The target is an IS607 family transposase.

Target sequence: MKYYTINKFAKIIGVTPQTLRNWDRSGRLHPHHTSTNGYRYYSEEQLCAVTGIQFAPRKVIGYCRVSSRKQKDDLERQVENLRTYLYAQGNPFEIITDIGSGINYKKNGLQELIRRIEANRVEKVVVLYKDRLVRFGFELLETIATIHGCEIEIVDTTRKSEQQELVEDLVQIITVFSCKLQGKQAHQAKKMIRELAGDDSDDKVNSSTAVAEQQTEY

Starting binder sequence: GEEEDEEDEEEDEEEERLEEEAAENLDIVSQLLRFAVLNYFEYVDKKELMELLKRWIIIVIRFRRDEDFAELLKEAEELREEVIEFVREAVRKA

Backbone model:
């Protein structure tokens, strides 16, 4: 659940932070909780109650992936099977597709799926097979989904995982969560890596710091 | 109101400082984890890598939700130290 500091909450609802402090004293609106340092925090539920803002309905997202372009026909069959399955459930849905370690030109479907889950736009993710998400990345995705009240459903649990794509999928997940963390001290991480990796680290250090230059989405 | 409150202004400045420090530590952790994944994946303990990634992700989610920045900073600093040691061990094994 998202919480807001007093300053952010006041800006959204169009009052001053002092007004919120006065409301707390008068009993008109108490913060949801107070931090150990005494800072007031307000909940998303309180925001809805004060403003009348309603959040959009959440969707079901089907996700299909294959390991290479050679499997394009298999991908099409997966999409059709998943579409049929989702139609039978009777809820609105969208399907996101990915092709292995190949790049979908300007998008990565896995990153898009994660961004939608984090935005609380997804009720459930449905995949035909567990290995279409990734073996180790599944645990991370399940954790992310659970935090956002999103269920992950696997239609057929018997299929084996593909190991070759694990590094790329982890990098994609790290990238999503690195966005908007850009600190002023990118050089500090680079220095730490050099100290840890020794003399032969320049290529490795440069690849690590490329994440810090990723474009912010708003 | 239009009343200005010096105590309120100090609270806002301290919160911003804590937010910036937490973000910097979380960013350092992200770059270290990316470094380990890209360069030392075959040498790392995969269970430990998963636990560190989960902790980092959970802290980042709470950070994006504007949760208690003082608590988040403390957790981010602790995680940073653990990730530094994790990377050091991976490099040693290589």
């Amino acid at each position: 659940m998202k919480y807001y500091t007093i300053n952010k909450f006041a800006k959204i609802i169009g009052v001053t932070p002092q007004t919120l402090r006065n409301w707390d004293r008068s009993g008109r609106l108490h913060p949801h909780h107070t931090s150990t340092n005494g800072y007031r925090y307000y909940s998303e539920e309180q925001l809805c109650a004060v403003t009348g803002i309603q959040f959009a309905p959440r969707k079901v997202i089907g996700y299909c992936r294959v390991s290479s372009r050679k499997q394009k026909d298999d991908l099409e069959r997966q999409v059709e099977n998943l579409r049929t399955y989702l139609y039978a459930q009777g809820n609105p849905f969208e399907i996101i597709t990915d092709i292995g370690s190949g790049i979908n030109y300007k998008k990565n479907g896995l990153q898009e799926l994660i961004r939608r889950i984090e935005a609380n736009r997804v009720e459930k993710v449905v995949v035909l097979y567990k290995d279409r998400l990734v073996r180790f990345g599944f645990e991370l995705l399940e954790t992310i989904a659970t935090i956002h009240g999103c269920e992950i459903e696997i239609v057929d649990t018997t299929r084996k995982s593909e190991q070759q794509e694990l590094v790329e999928d982890l990098v994609q997940i790290i990238t999503v969560f690195s966005c908007k963390l850009q600190g002023k001290q990118a050089h500090q991480a680079k220095k730490m890596i050099r100290e840890l990796a020794g003399d032969d680290s320049d290529d490795k250090v440069n690849s690590s710091t490329a994440v810090a230059e990723q474009q912010t989405e708003y | 109101g239009e009343e200005e409150d010096e105590e309120d202004e100090e609270e806002d400045e301290e919160e911003e400082r804590l937010e910036e420090e937490a973000a910097e530590n979380l960013d350092i952790v992200s770059q270290l984890l990316r470094f380990a994944v890209l360069n030392y994946f075959e040498y790392v303990d995969k269970k430990e890598l998963m636990e560190l990634l989960k902790r980092w992700i959970i802290i980042v989610i709470r950070f994006r939700r504007d949760e208690d920045f003082a608590e988040l900073l403390k957790e981010a600093e602790e995680l940073r130290e653990e990730v530094i040691e994790f990377v050091r061990e991976a490099v040693r094994k290589a």

All structures and changes in binding described here are computed predictions, and none has been checked by measurement.

The variant D12E/E67M/I84F leaves predicted binding about the same, and the starting binder remains the parent sequence. Binder Met67 keeps the packing against target Tyr3 and adds a backbone hydrogen bond to Tyr41, while binder Phe84 reaches target Met192 as well as Leu196. Binder Glu12, however, loses the hydrogen bond to target Asn7, so gains and losses may cancel.

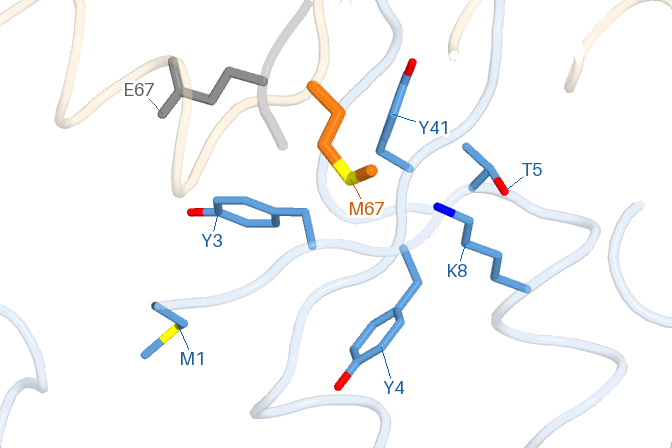
E67M near target Tyr3 and Tyr41, with the old side chain in gray, the new one in orange and target residues in blue. Throughout, dashed lines are the polar contacts of just the one model drawn; the text counts only contacts that most of the models share.

With E19H/D66P/D68W, predicted binding is much weaker, and the binder cannot be placed reliably. In the parent sequence, Glu19 and Asp66 form salt bridges with target Lys8, and Asp68 hydrogen-bonds to the backbone of target Thr36. Removing these carboxylates and putting proline and tryptophan into a loop could each contribute.

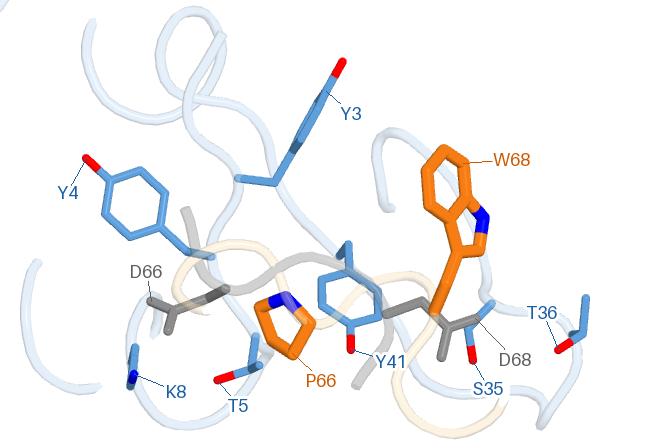
D66P/D68W, laid onto the parent pose, near target Lys8, Ser35 and Thr36.

Computed binding goes down with E20D/D68N/R88M. Binder position 20 has no stable contact before or after, and Met88 lies against target Leu196 as arginine does. The clearest difference is in the binder loop, where Asn68 gives up the contacts of aspartate with target Ser35 and the Thr36 backbone. This is a plausible cause, though it is not isolated.

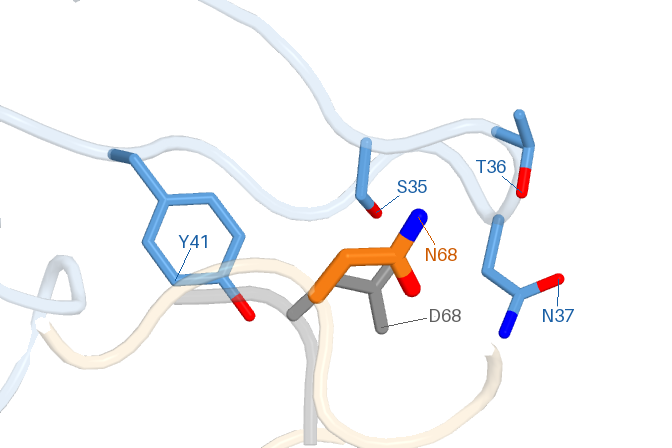
D68N near target Ser35, Thr36 and Tyr41.

D27Y/M50K/D66N has a positive predicted effect and becomes the parent sequence. On the binder's first helix, Tyr27 trades a hydrogen bond to the target Gly183 backbone for broader packing across Leu181, Gln182 and Ala186, a surface that may suit a ring. Binder Lys50 retains contact with target Phe136 but not Glu139 or Leu140. Binder Asn66 exchanges the salt bridge with target Lys8 for a hydrogen bond to the Tyr3 backbone. The gain belongs to the changes jointly.

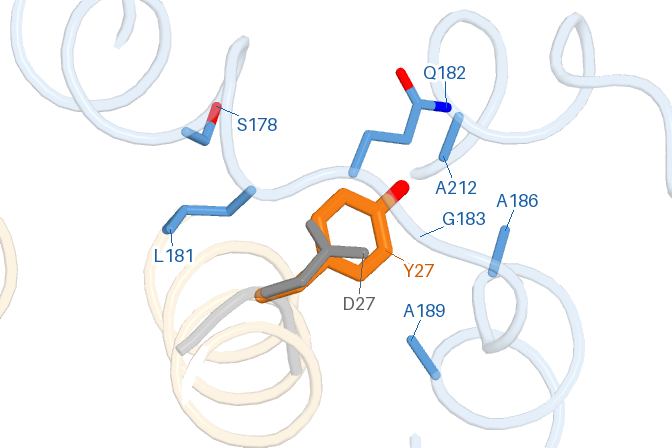
D27Y near target Leu181, Gln182 and Ala186.

Predicted binding is weaker for I28V/Y40F/R64I. Arg64, at the end of the binder's second helix, forms a salt bridge with target Glu118, packs against Phe177 and hydrogen-bonds to the Val176 backbone. Isoleucine touches target Glu118 and Lys180 but cannot supply those polar bonds, which probably matters. Binder Val28 shifts from target Gln188 to Ala189 while keeping Met192, and binder position 40 has little contact to lose.

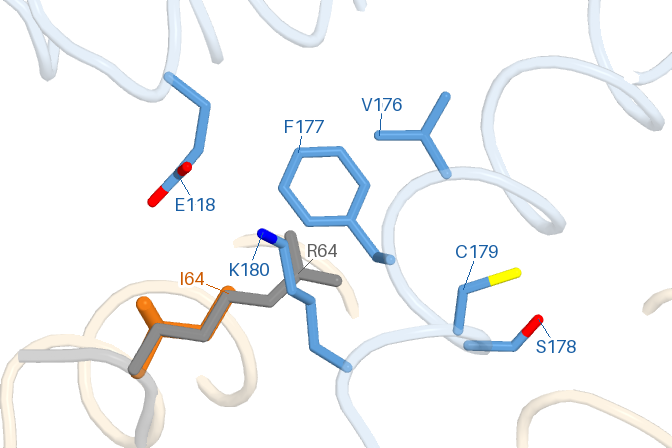
R64I near target Glu118, Val176, Phe177 and Lys180.

The predicted effect of E7M/D12R/L32Y is negative. Binder Met7 gains contact with target Tyr39, and binder Tyr32 extends from target Met192 to Ile193 and Leu196. Binder Arg12, in contrast, loses the hydrogen bonds of aspartate to target Thr5 and Asn7. Binder Ile84 also loses target Leu196, so the larger tyrosine may be displacing existing packing.

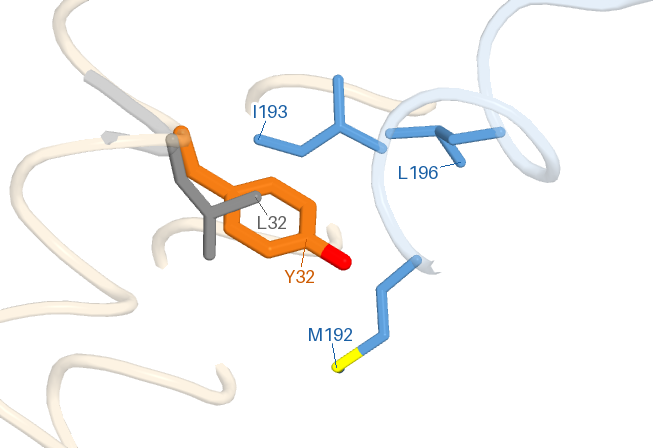
L32Y near target Met192, Ile193 and Leu196.

F69P raises computed binding and is carried into the parent sequence. Both side chains only graze target Tyr41, and the sole new contact is a distant one between binder Phe41 and target Leu166, so contacts explain little. Position 69 begins the binder's third helix, where proline is often favorable and may steady the preceding loop.

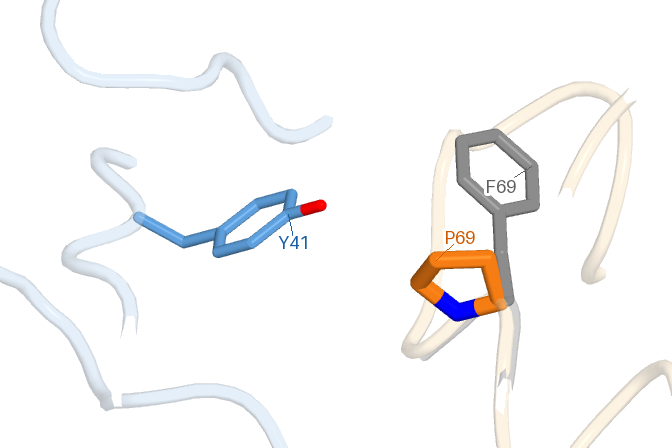
F69P near target Tyr41.

For E15K/L38Y/N39F, computed binding falls sharply and no dependable pose emerges. In the parent sequence, Glu15 packs against target Tyr39 and hydrogen-bonds to Tyr41, Leu38 fits against target Val171 and Ser208, and Asn39 meets target Lys204. The charge reversal, crowding by the new rings, or both could be responsible.

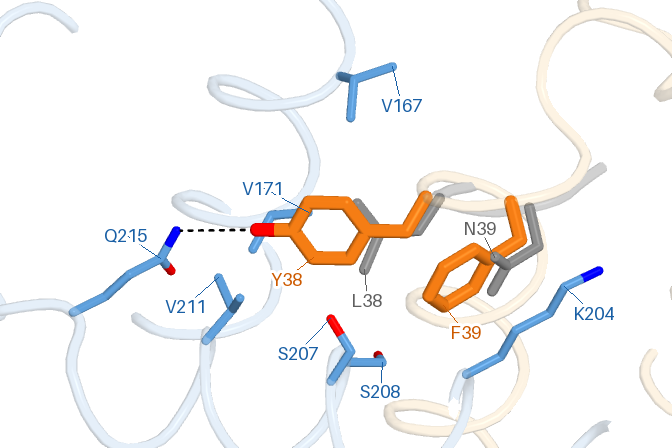
L38Y/N39F near target Val171, Lys204 and Ser208.

N66V weakens predicted binding. Binder Val66 packs against target Tyr3, Tyr4, Thr5 and Tyr41, but the hydrogen bond from asparagine to the Tyr3 backbone disappears. Polar contacts from the binder's first helix to target Asn7, Arg21 and Tyr41 are also lost. Added nonpolar contact appears not to compensate for these bonds.

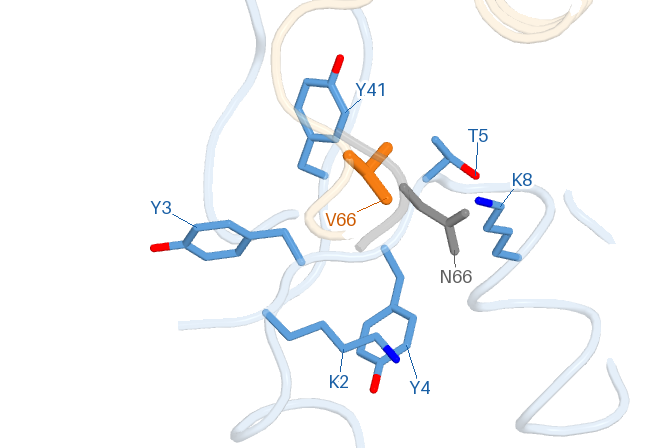
N66V near target Tyr3, Tyr4, Thr5 and Tyr41.

E16H/L26V/N39M has a strongly negative predicted effect, leaving the binder's position uncertain. Binder Glu16 has no stable contact in the parent sequence, whereas Leu26 rests on target Leu181 and Asn39 on target Lys204. Both variants that replace Asn39 with a nonpolar residue fare badly, which suggests a polar preference, although each carries other changes.

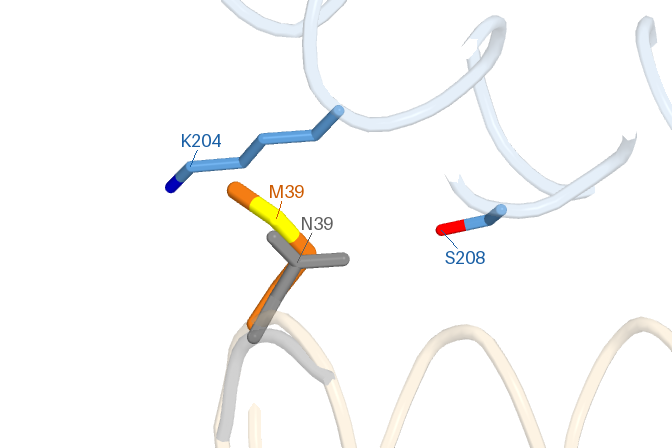
N39M, laid onto the parent pose, near target Lys204 and Ser208.

Computed binding is essentially unchanged by F63Y, and the parent sequence keeps phenylalanine. Either ring at this site on the binder's second helix lies against target Leu181. The added hydroxyl makes no hydrogen bond to the target, consistent with the neutral result.

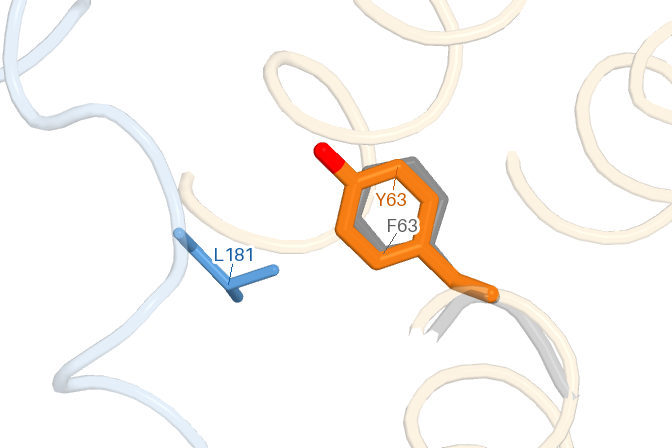
F63Y near target Leu181.

Predicted binding is far weaker with L26Y/R64V/I84L. Binder Tyr26 still meets target Leu181, and binder Leu84 adds target Leu196 to the contact with Met192. Binder Val64, however, touches only target Lys180, giving up the Glu118 salt bridge, the Phe177 packing and the backbone hydrogen bonds to Val176 and Cys179. Together with the variant carrying R64I, this points to a need for arginine's length and charge, without isolating it.

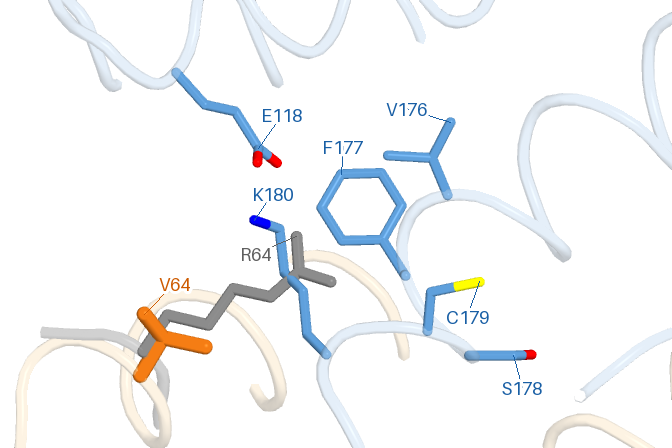
R64V near target Glu118, Phe177 and Lys180.

I57W causes a large drop in computed binding, and the complex can no longer be modelled with confidence. Ile57, midway along the binder's second helix, sits against a hydrophobic patch formed by target Leu140, Ile144 and Phe177. Tryptophan is also hydrophobic but is probably too large for the space.

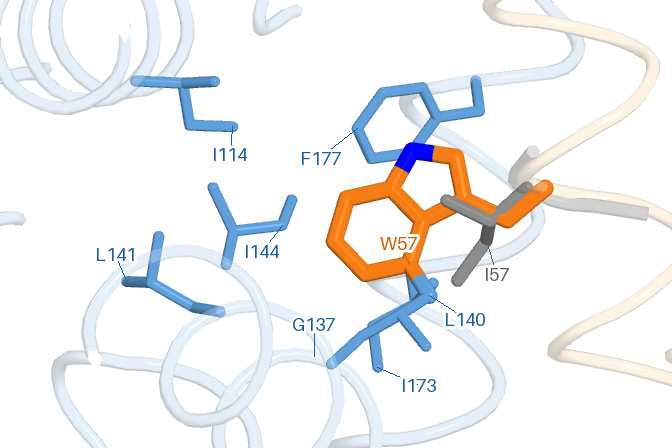
I57W near target Leu140, Ile144 and Phe177.

The predicted effect of K46F is strongly negative. Lys46, early in the binder's second helix, only brushes target Phe136, whereas phenylalanine packs against it. The contacts do not explain the loss, but the result shows that an added aromatic contact need not improve a design.

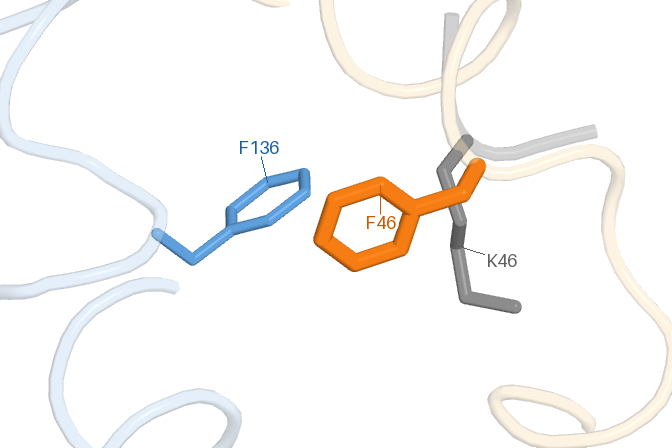
K46F near target Phe136.

With R34M/P69L/R80K, computed binding goes down. Binder Met34 keeps target Ile174 and gains Val171 but cannot reproduce arginine's hydrogen bond to the Ser208 backbone. Leu69 removes the binder's favorable proline, and nearby Asp68 loses target Ser35. Binder position 80 has no stable contact in either form, making the other changes likelier causes.

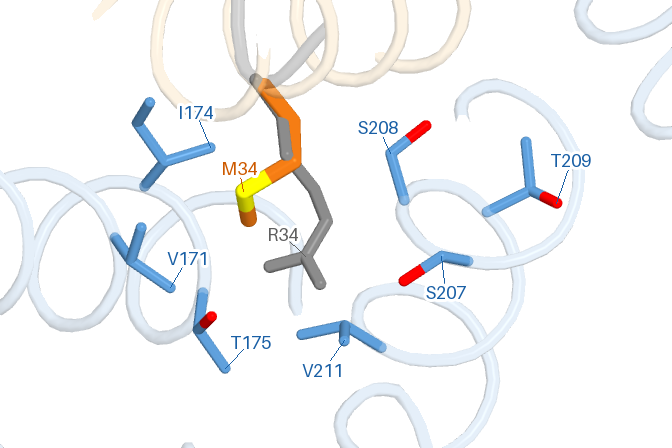
R34M near target Val171, Ile174 and Ser208.

Q31F/L49V/W56G makes predicted binding much weaker and yields no reliable placement. In the parent sequence, Gln31 packs against target Ala189, Leu49 against target Phe136, and Trp56 across target Ile174, Phe177 and Ser178. Glycine removes that broad contact and tends to destabilize helices, so it is a likely contributor, though Phe31 may also crowd the interface.

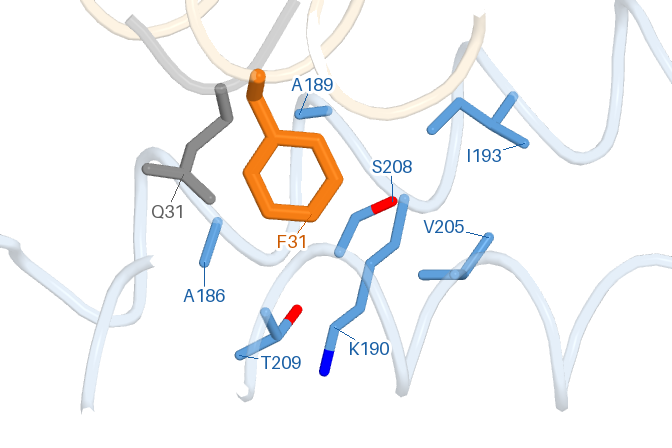
Q31F near target Ala186, Ala189 and Ile193.

Predicted binding is stronger with E4M/D12E/V60S, which becomes the parent sequence. Binder Met4 gives up glutamate's bonds to target Gln18 and Arg21. Binder Glu12 preserves the hydrogen bond to target Asn7, and binder Ser60 touches target Phe177 as valine does. Binder Leu26 and Phe63 both lose target Leu181. The contacts offer no clear reason for the gain, and no single change can be credited.

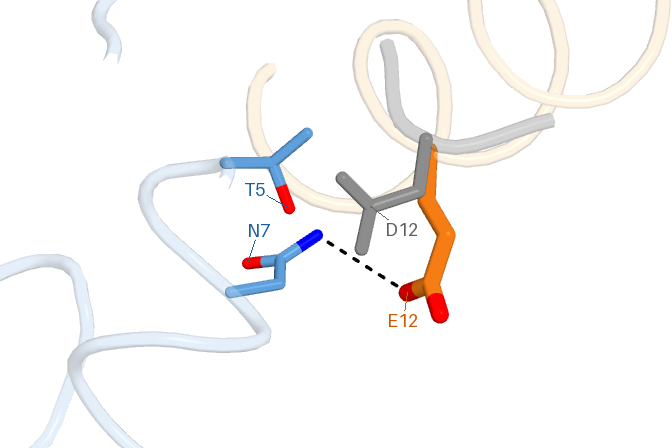
D12E near target Thr5 and Asn7.

This variant is the best design overall. It carries E4M/D12E/D27Y/M50K/V60S/D66N/F69P, has a confidently modelled interface, and is predicted to bind much more strongly than the starting binder.

Final binder sequence: GEEMDEEDEEEEEEEERLEEEAAENLYIVSQLLRFAVLNYFEYVDKKELKELLKRWIIISIRFRRNEDPAELLKEAEELREEVIEFVREAVRKA

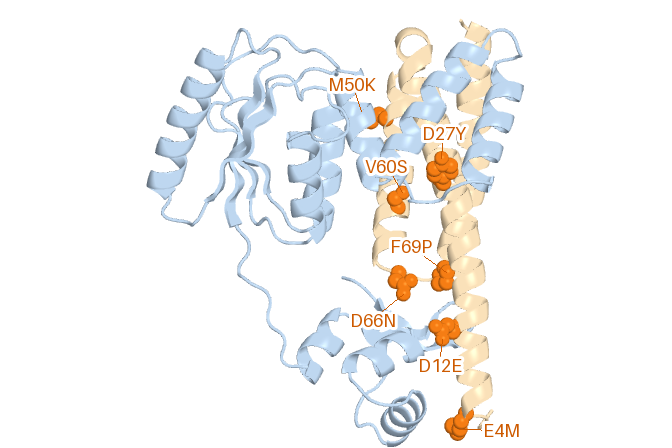
The final complex, with the target in pale blue, the binder in pale orange and side chains that differ from the start as orange spheres.

The predictions favor a binder that covers the target's helical surface with well-fitted hydrophobic side chains. Binder Leu53, Trp56, Ile57 and Ile61 cover the region around target Leu140, Ile144, Ile174 and Phe177. Binder Val37, Leu38 and Phe41 cover the region of target Val167, Leu170 and Val171, while binder Leu32, Phe35 and the third helix cover the stretch from target Met192 to Ala197. Many of these positions are never varied, so their role is inferred from contacts. Tyrosine at binder position 27, against target Leu181, belongs to an improved combination.

Around this core, the predictions favor specific polar partners: binder Arg64 for target Glu118 and the Val176 backbone, binder Asn66 for the target Tyr3 backbone, binder Asp68 for target Thr36, and binder Arg34 and Asn39 for target Ser208. Acidic residues at binder positions 12 and 15 appear to suit target Asn7 and Tyr41, and proline is favored at binder position 69. The clearest changes to avoid in the binder, each tested alone, are tryptophan at 57, phenylalanine at 46 and valine at 66. The combined variants also argue, less directly, against removing Trp56 or trading hydrogen bonds and salt bridges for extra nonpolar contact.